# Substitutions in a nanobody designed against aspartate 1-decarboxylase

Target, aspartate 1-decarboxylase: MLRSKIHRATVTETRLDYEGSITIDENLVEKSGMWNGEKVLVADVNNGNRFETYILPGKRGSGIIAINGASAHLCKEGDKVIIMGFELTDEPIRAHVLLVDGTNKISRELVY

Starting nanobody (both chains numbered sequentially): EVQLVESGGGLVQAGGSLRLSCVASGIIFSSKLMAWYRQPPGNERDWVATIFSDLTSYADSVKGRFTVSRDNAKNTLYLQMNSLEPEDTATYYCWDDRNDIWGQGTLVTVSS

This is the structural model for those sequences.
């Protein structure tokens, strides 16, 4: 089940020479209910590429969304991405969805 | 090596204005993501403003009063602070995402 989503965040940097991860502004991680080290699915809206990676915390308020490691080949700086966290459950759960602006500041929070 | 040097701080009366500068020495500004933070006396460092390419965002406490901008030809990030209040008293730091570095800070004191 989808548990958390950050919808149409902007990739602020790609970093090939880093260990595979996604660095996400810690405010977004906390507000979405995601966890540092959580495995997430990332879908690039601009090119349709998809990959799985793990969350590292970024500086609070900075708006950082950095794609690190080999997955950096799949995205470009400036692309819009959907970052999705899932939970294995046998019952329906309510998903937390964050909408963000072009600097990755939270513009709206939805719960489904 | 890249260094960031903040300047423009000082003592100002409430309602006054200051313009802070952050000059990157040596290397050309290549980072699209930069930010201003501030550390009030005895408190944690707080986010103030972010610039990503042409887009800006601000903490609620400074929105409408502060403007972040940059001049890539001069490798300089600016923070225009208007309508200053005593609670704006802090050491102000610039941060550069690409190099993950801070400046040494510039002190702003707003007297009542």
């Amino acid at each position: 089940m989808l548990r958390s989503k950050i919808h149409r965040a902007t990739v602020t940097e790609t970093r090939l020479d880093y260990e595979g991860s996604i660095t996400i502004d810690e405010n977004l991680v906390e507000k979405s209910g995601m966890w540092n080290g959580e495995k997430v699915l990332v879908a690039d809206v601009n090119n349709g590429n998809r990959f799985e990676t793990y969350i590292l915390p970024g500086k609070r308020g900075s708006g950082i969304i950095a794609i690190n490691g080999a997955s950096a080949h799949l995205c470009k700086e400036g692309d819009k991405v959907i970052i999705m966290g899932f939970e294995l459950t046998d019952e329906p759960i309510r998903a937390h969805v964050l909408l963000v602006d072009g600097t990755n500041k939270i513009s709206r929070e939805l719960v489904y | 090596e890249v260094q960031l040097v903040e300047s423009g701080g000082g003592l100002v009366q409430a309602g006054g204005s200051l313009r802070l500068s952050c000059v990157a020495s040596g290397i050309i500004f290549s980072s699209k993501l930069m930010a201003w933070y501030r550390q009030p006396p005895g408190n944690e460092r707080d986010w103030v403003a972010t610039i990503f390419s042409d887009l800006t965002s601000y903490a609620d406490s400074v929105k409408g009063r502060f403007t972040v901008s940059r001049d890539n030809a001069k490798n300089t990030l600016y923070l225009q602070m208007n309508s200053l209040e005593p609670e704006d008293t802090a050491t102000y730091y610039c941060w550069d995402d690409r190099n993950d570095i801070w400046g040494q800070g510039t002190l702003v004191t707003v007297s009542s």

All structures and outcomes below were computed by structure prediction and may differ from real binding.

## 1. T50G and Y58F

Both substitutions lay in the binder's CDR2, where T50 hydrogen-bonded to the backbone of target G61 and S62, and the Y58 backbone to target K105. The calculation strongly disfavored the mutant, and the starting design remained the reference. No reliable pose emerged. Losing the threonine hydroxyl may have released the target loop, although Y58F could have contributed.

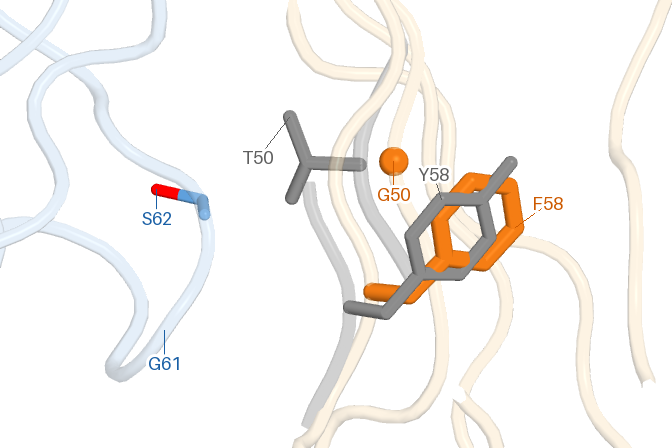
T50G and Y58F with target G61 and S62, showing old side chains in gray, new ones in orange and target residues in blue. Only one of the repeated predictions is pictured each time, with dashes for its possible hydrogen bonds; the text goes by what most predictions agree on, which may be fewer bonds.

## 2. L33A and T56G

Binder L33 in CDR1 packed against target T12 and I64, while T56 in CDR2 only grazed target T103. The pair was predicted to be very harmful and was dropped. The binder could not be placed with confidence, perhaps because alanine left a hydrophobic gap, though the glycine was not tested separately.

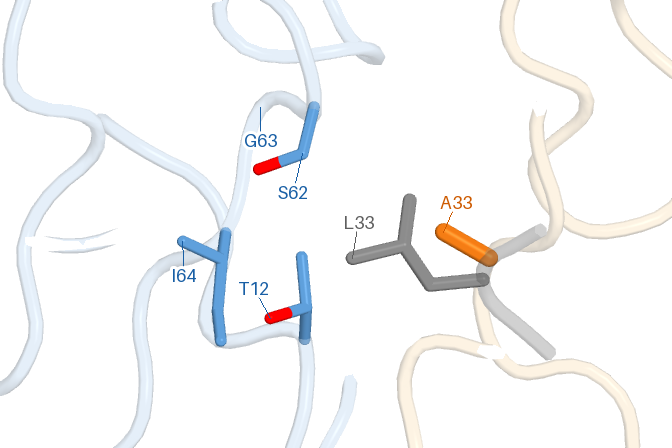
L33A, overlaid on the earlier pose, with target T12, S62, G63 and I64.

## 3. L55D and Y58N

In CDR2, L55 rested on target G102, and the Y58 backbone bonded to target K105. This mutant was predicted to bind more tightly and became the reference. D55 and N58 kept both contacts, and binder K63 no longer lay near the like-charged K105. Reduced repulsion may have helped, but neither substitution could be credited alone.

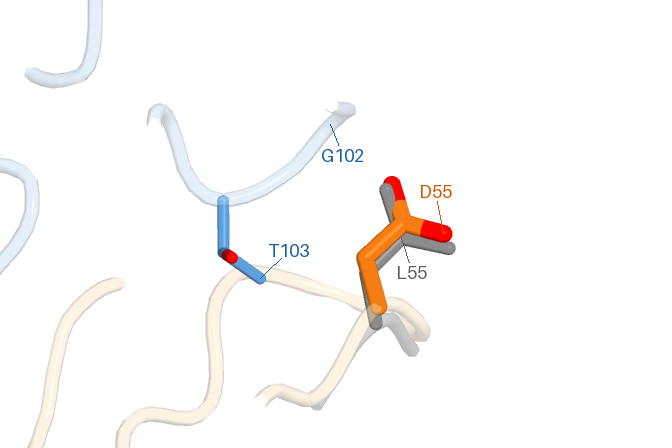
L55D with target G102 and T103.

## 4. L33F and D55Q

Binder L33 lay against target T12 and I64, and D55 against target G102. Much weaker binding was predicted, so the reference stood. The model found no dependable pose. An aromatic ring may have been too bulky for the leucine's space, with the share of D55Q unresolved.

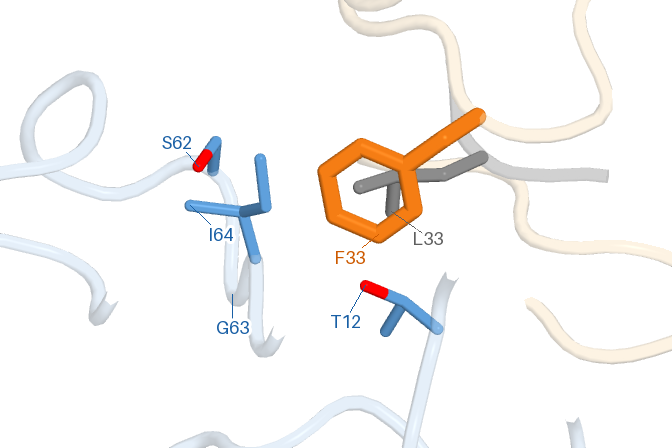
L33F with target T12, S62, G63 and I64.

## 5. S31G

S31 in CDR1 had no consistent contact with the target. Its replacement was predicted to be harmless but no better, and was not kept. G31 brushed target E77, binder F52 replaced K32 in packing on that residue, and binder R98 gained a salt bridge with target E13. These shifts apparently balanced out.

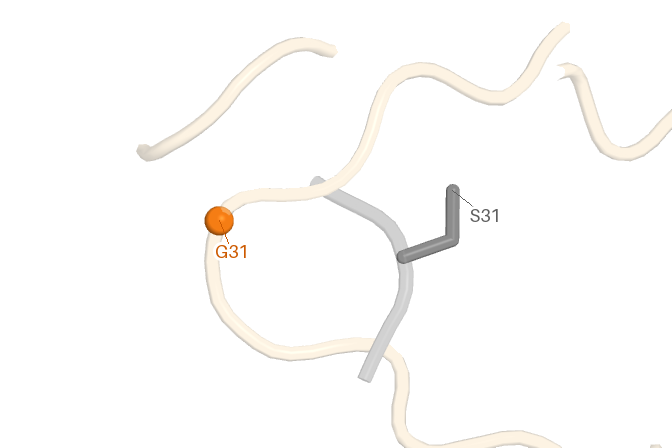
S31G, with the old binder overlaid on the new pose and no target residue near enough to draw.

## 6. W95D

W95 in CDR3 packed against target K59 and S62. The calculation disfavored aspartate here, and tryptophan stayed. D95 touched K59 and formed a salt bridge with it but lost S62, while binder D97 reached target I64 and the binder's N99 backbone bonded to K59. The new interactions probably could not replace the broad surface of the indole ring.

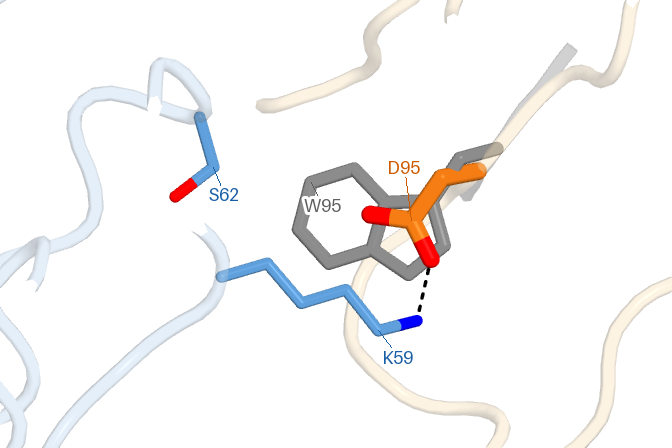
W95D with target K59 and S62.

## 7. D97A

In the reference, D97 of CDR3 sat close to target E13, another negative charge. The mutant was favored by the calculation and became the new reference. A97 made only light contact with target E13 and R15. A small neutral side chain likely relieved the repulsion without crowding the site.

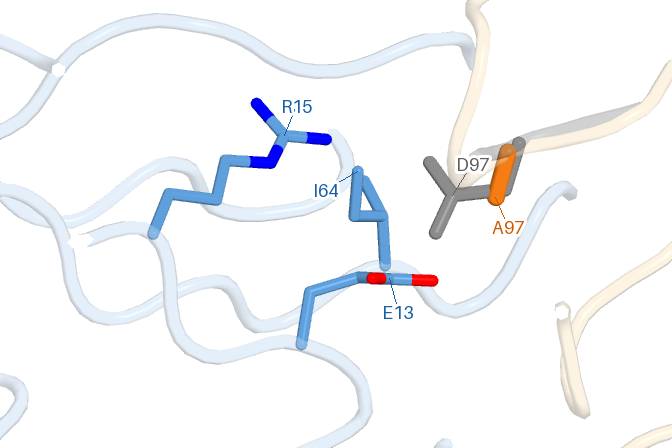
D97A with target E13, R15 and I64.

## 8. I28N and N58Y

I28 in CDR1 made no lasting target contact, whereas the N58 backbone in CDR2 hydrogen-bonded to target K105. This combination was predicted to bind more weakly and was discarded. N28 stayed clear of the target, Y58 only skimmed K105, and binder D60 lost its salt bridge to that lysine. A looser hold on K105 was the likely cost, although tyrosine had allowed both bonds in the starting design.

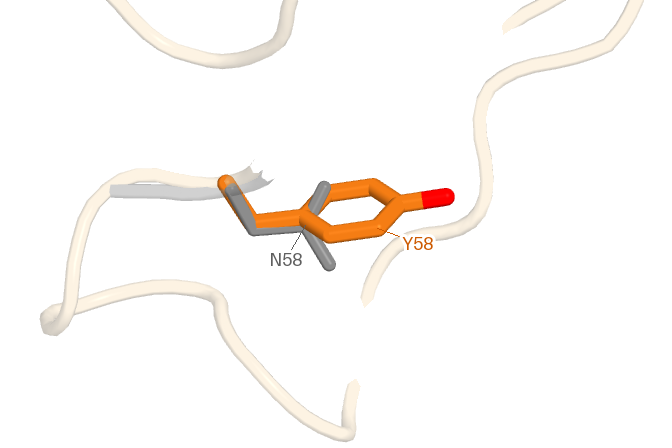
N58Y, with no target residue near enough to draw.

## 9. S31G and N58Y

Binder S31 now lightly touched target E13, and the N58 backbone bonded to target K105. The mutant was heavily disfavored by the calculation, leaving the reference unchanged. It had no trustworthy pose. Suspicion fell on N58Y, shared with the previous mutant, but S31G had proved neutral only before D97A was introduced.

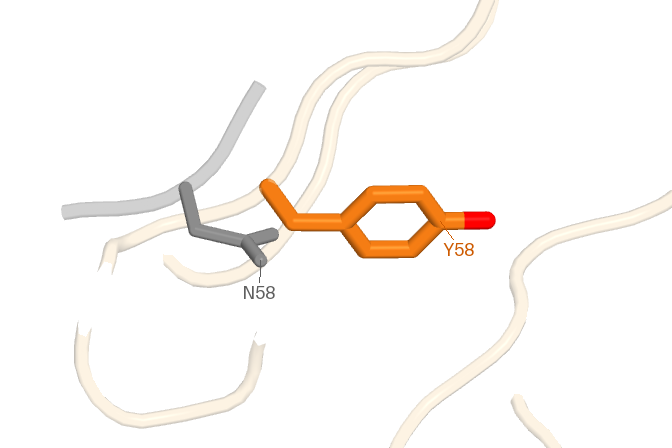
N58Y, without any target residue in drawing range.

## 10. F29I and S53Q

Neither F29 in CDR1 nor S53 in CDR2 contacted the target consistently. Together the substitutions were predicted to be helpful, and both were carried into the reference. I29 remained out of contact, Q53 grazed target G78, and Y37 of the binder framework gained packing on target K59. The binder may have settled differently, but these small changes did not clearly explain the gain or identify its source.

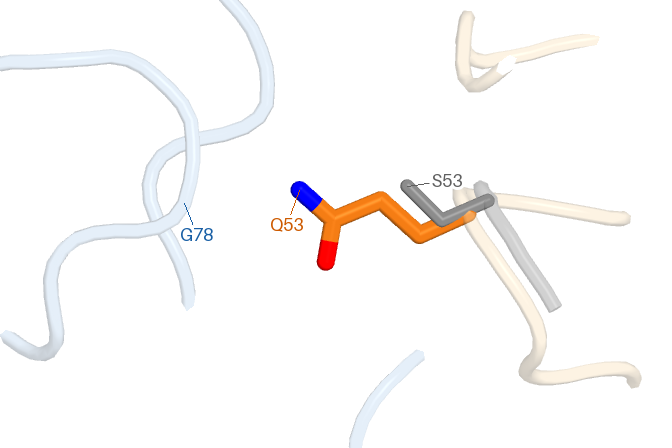
S53Q with target G78.

## 11. S30A

S30 in CDR1 had no stable partner on the target. Predicted binding was essentially unchanged, and the reference was retained. A30 also made no steady contact, suggesting that the hydroxyl mattered little.

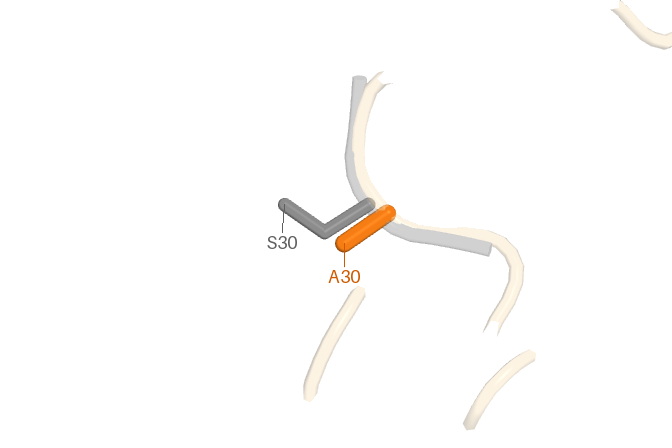
S30A, with no target residue close enough to show.

## 12. T50S and R98H

Binder T50 bonded to the backbone of target G61 and S62 and packed on S62, while R98 in CDR3 packed and formed a salt bridge with target E13. The pair was predicted to be harmful and was not adopted. S50 kept only the bond to S62, H98 still packed on E13 but offered a hydrogen bond in place of the salt bridge, and binder F52 lost target E77. Either the missing methyl group or the lost charge could have been responsible.

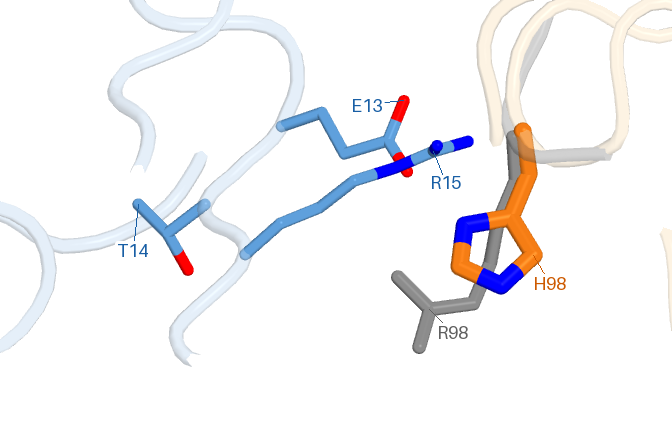
R98H with target E13, T14 and R15.

## 13. S57D and D100P

S57 in CDR2 hydrogen-bonded to target T103 and packed on T103 and K105, while D100 in CDR3 formed a salt bridge with target K59. The mutant was predicted to bind far more weakly and was set aside. No convincing pose was obtained. Proline removed a charge partner and may have distorted CDR3, while aspartate may have fitted the serine's site poorly.

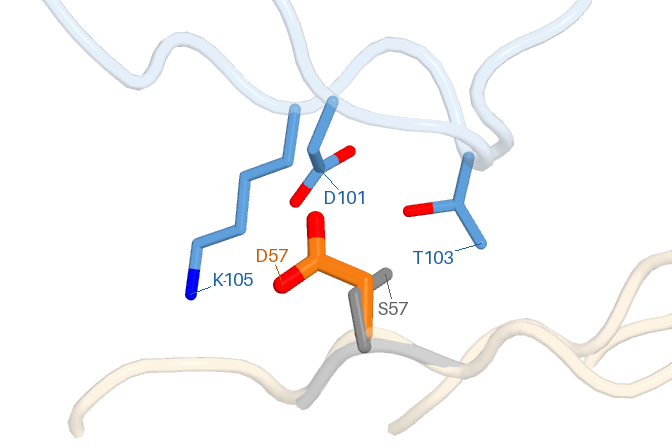
S57D, overlaid on the earlier pose, with target D101, T103 and K105.

## 14. F52Q and W95T

F52 in CDR2 covered target T10, T12 and E77, and W95 in CDR3 lay on target K59 and S62. The calculation strongly disfavored this mutant, so both rings stayed. Its pose was uncertain. The smaller polar side chains probably gave up too much packing, though their effects could not be separated.

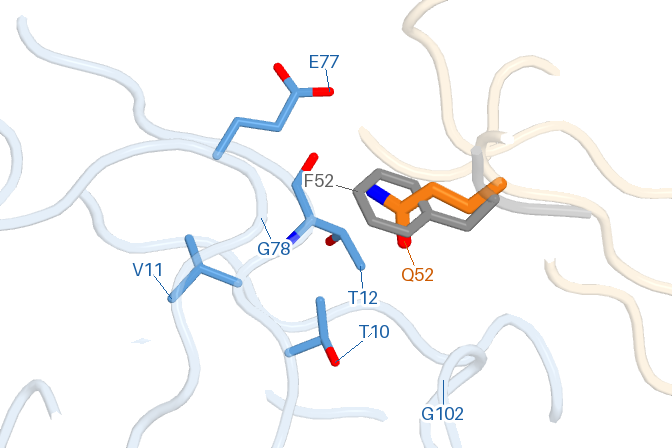
F52Q, overlaid on the earlier pose, with target T10, V11, T12, E77, G78 and G102.

## 15. L33I

Binder L33 packed on target T12 and I64. Exchanging it for its isomer was predicted to be very harmful, and leucine was kept. I33 packed on target G63 instead, binder Y37 and T50 lost their bonds to the backbone of target S62, and binder F52 left target E77. Branching nearer the backbone seemingly disturbed the fit, suggesting that shape mattered as well as hydrophobicity.

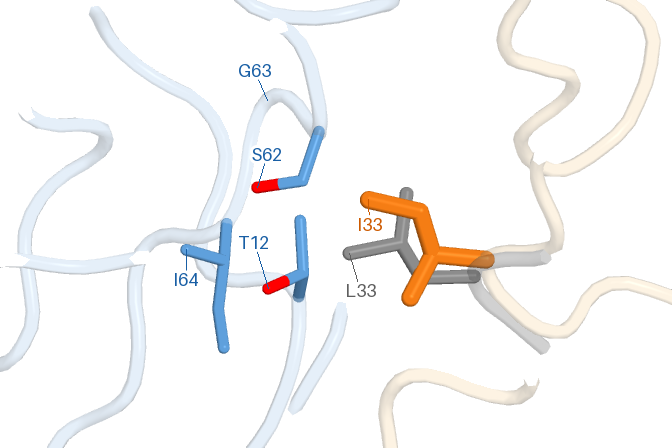
L33I with target T12, S62, G63 and I64.

## 16. A97M

The backbone of binder A97 now hydrogen-bonded to target R15. With methionine, much weaker binding was predicted, and the substitution was rejected. M97 packed on target T12, E13 and I64, but the R15 bond was gone. The long side chain may have pushed CDR3 out of position despite the added packing.

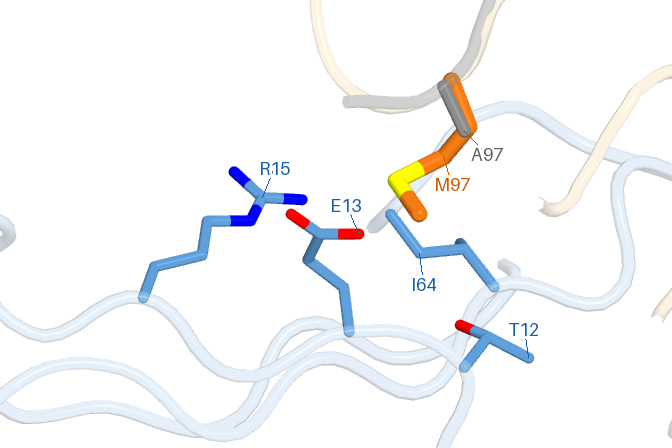
A97M with target T12, E13, R15 and I64.

## Final design and target preferences

The best design was mutant 10, carrying F29I, S53Q, L55D, Y58N and D97A. The calculation favored it strongly over the start and modelled its interface with confidence.

Final sequence: EVQLVESGGGLVQAGGSLRLSCVASGIIISSKLMAWYRQPPGNERDWVATIFQDDTSNADSVKGRFTVSRDNAKNTLYLQMNSLEPEDTATYYCWDARNDIWGQGTLVTVSS

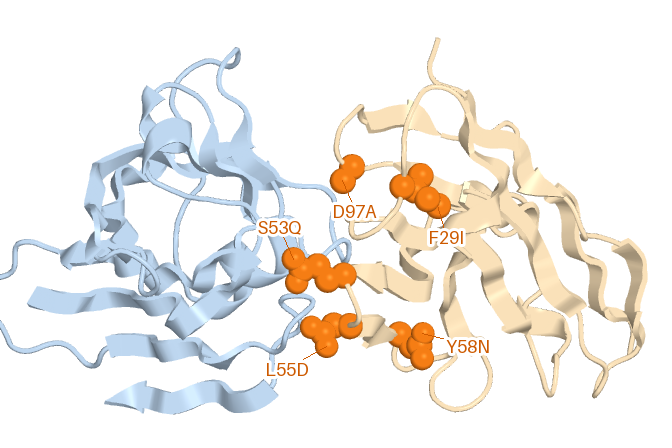
The final complex, with the target in pale blue, the binder in pale orange and side chains differing from the start as orange spheres.

The predictions favored a binder that held the backbone of the target's R60–S62 loop through Y37, W47 and T50, with close packing beside it: leucine at 33 on target T12 and I64, tryptophan at 95 on target K59 and S62, and, less certainly, an aromatic ring at 52. Binder position 97 was best small and neutral.

Around this core, the favored design paired binder K32 with target E77, R98 with E13, D60 with K105 and D100 with K59. Binder S57 and the N58 backbone bonded to target T103 and K105, respectively. These contacts were not tested individually.

The predictions argued against reshaping binder L33, trading W95 for a salt bridge, and placing negative charge or a long side chain at 97. Paired substitutions also suggested caution in trimming T50 or restoring tyrosine at 58.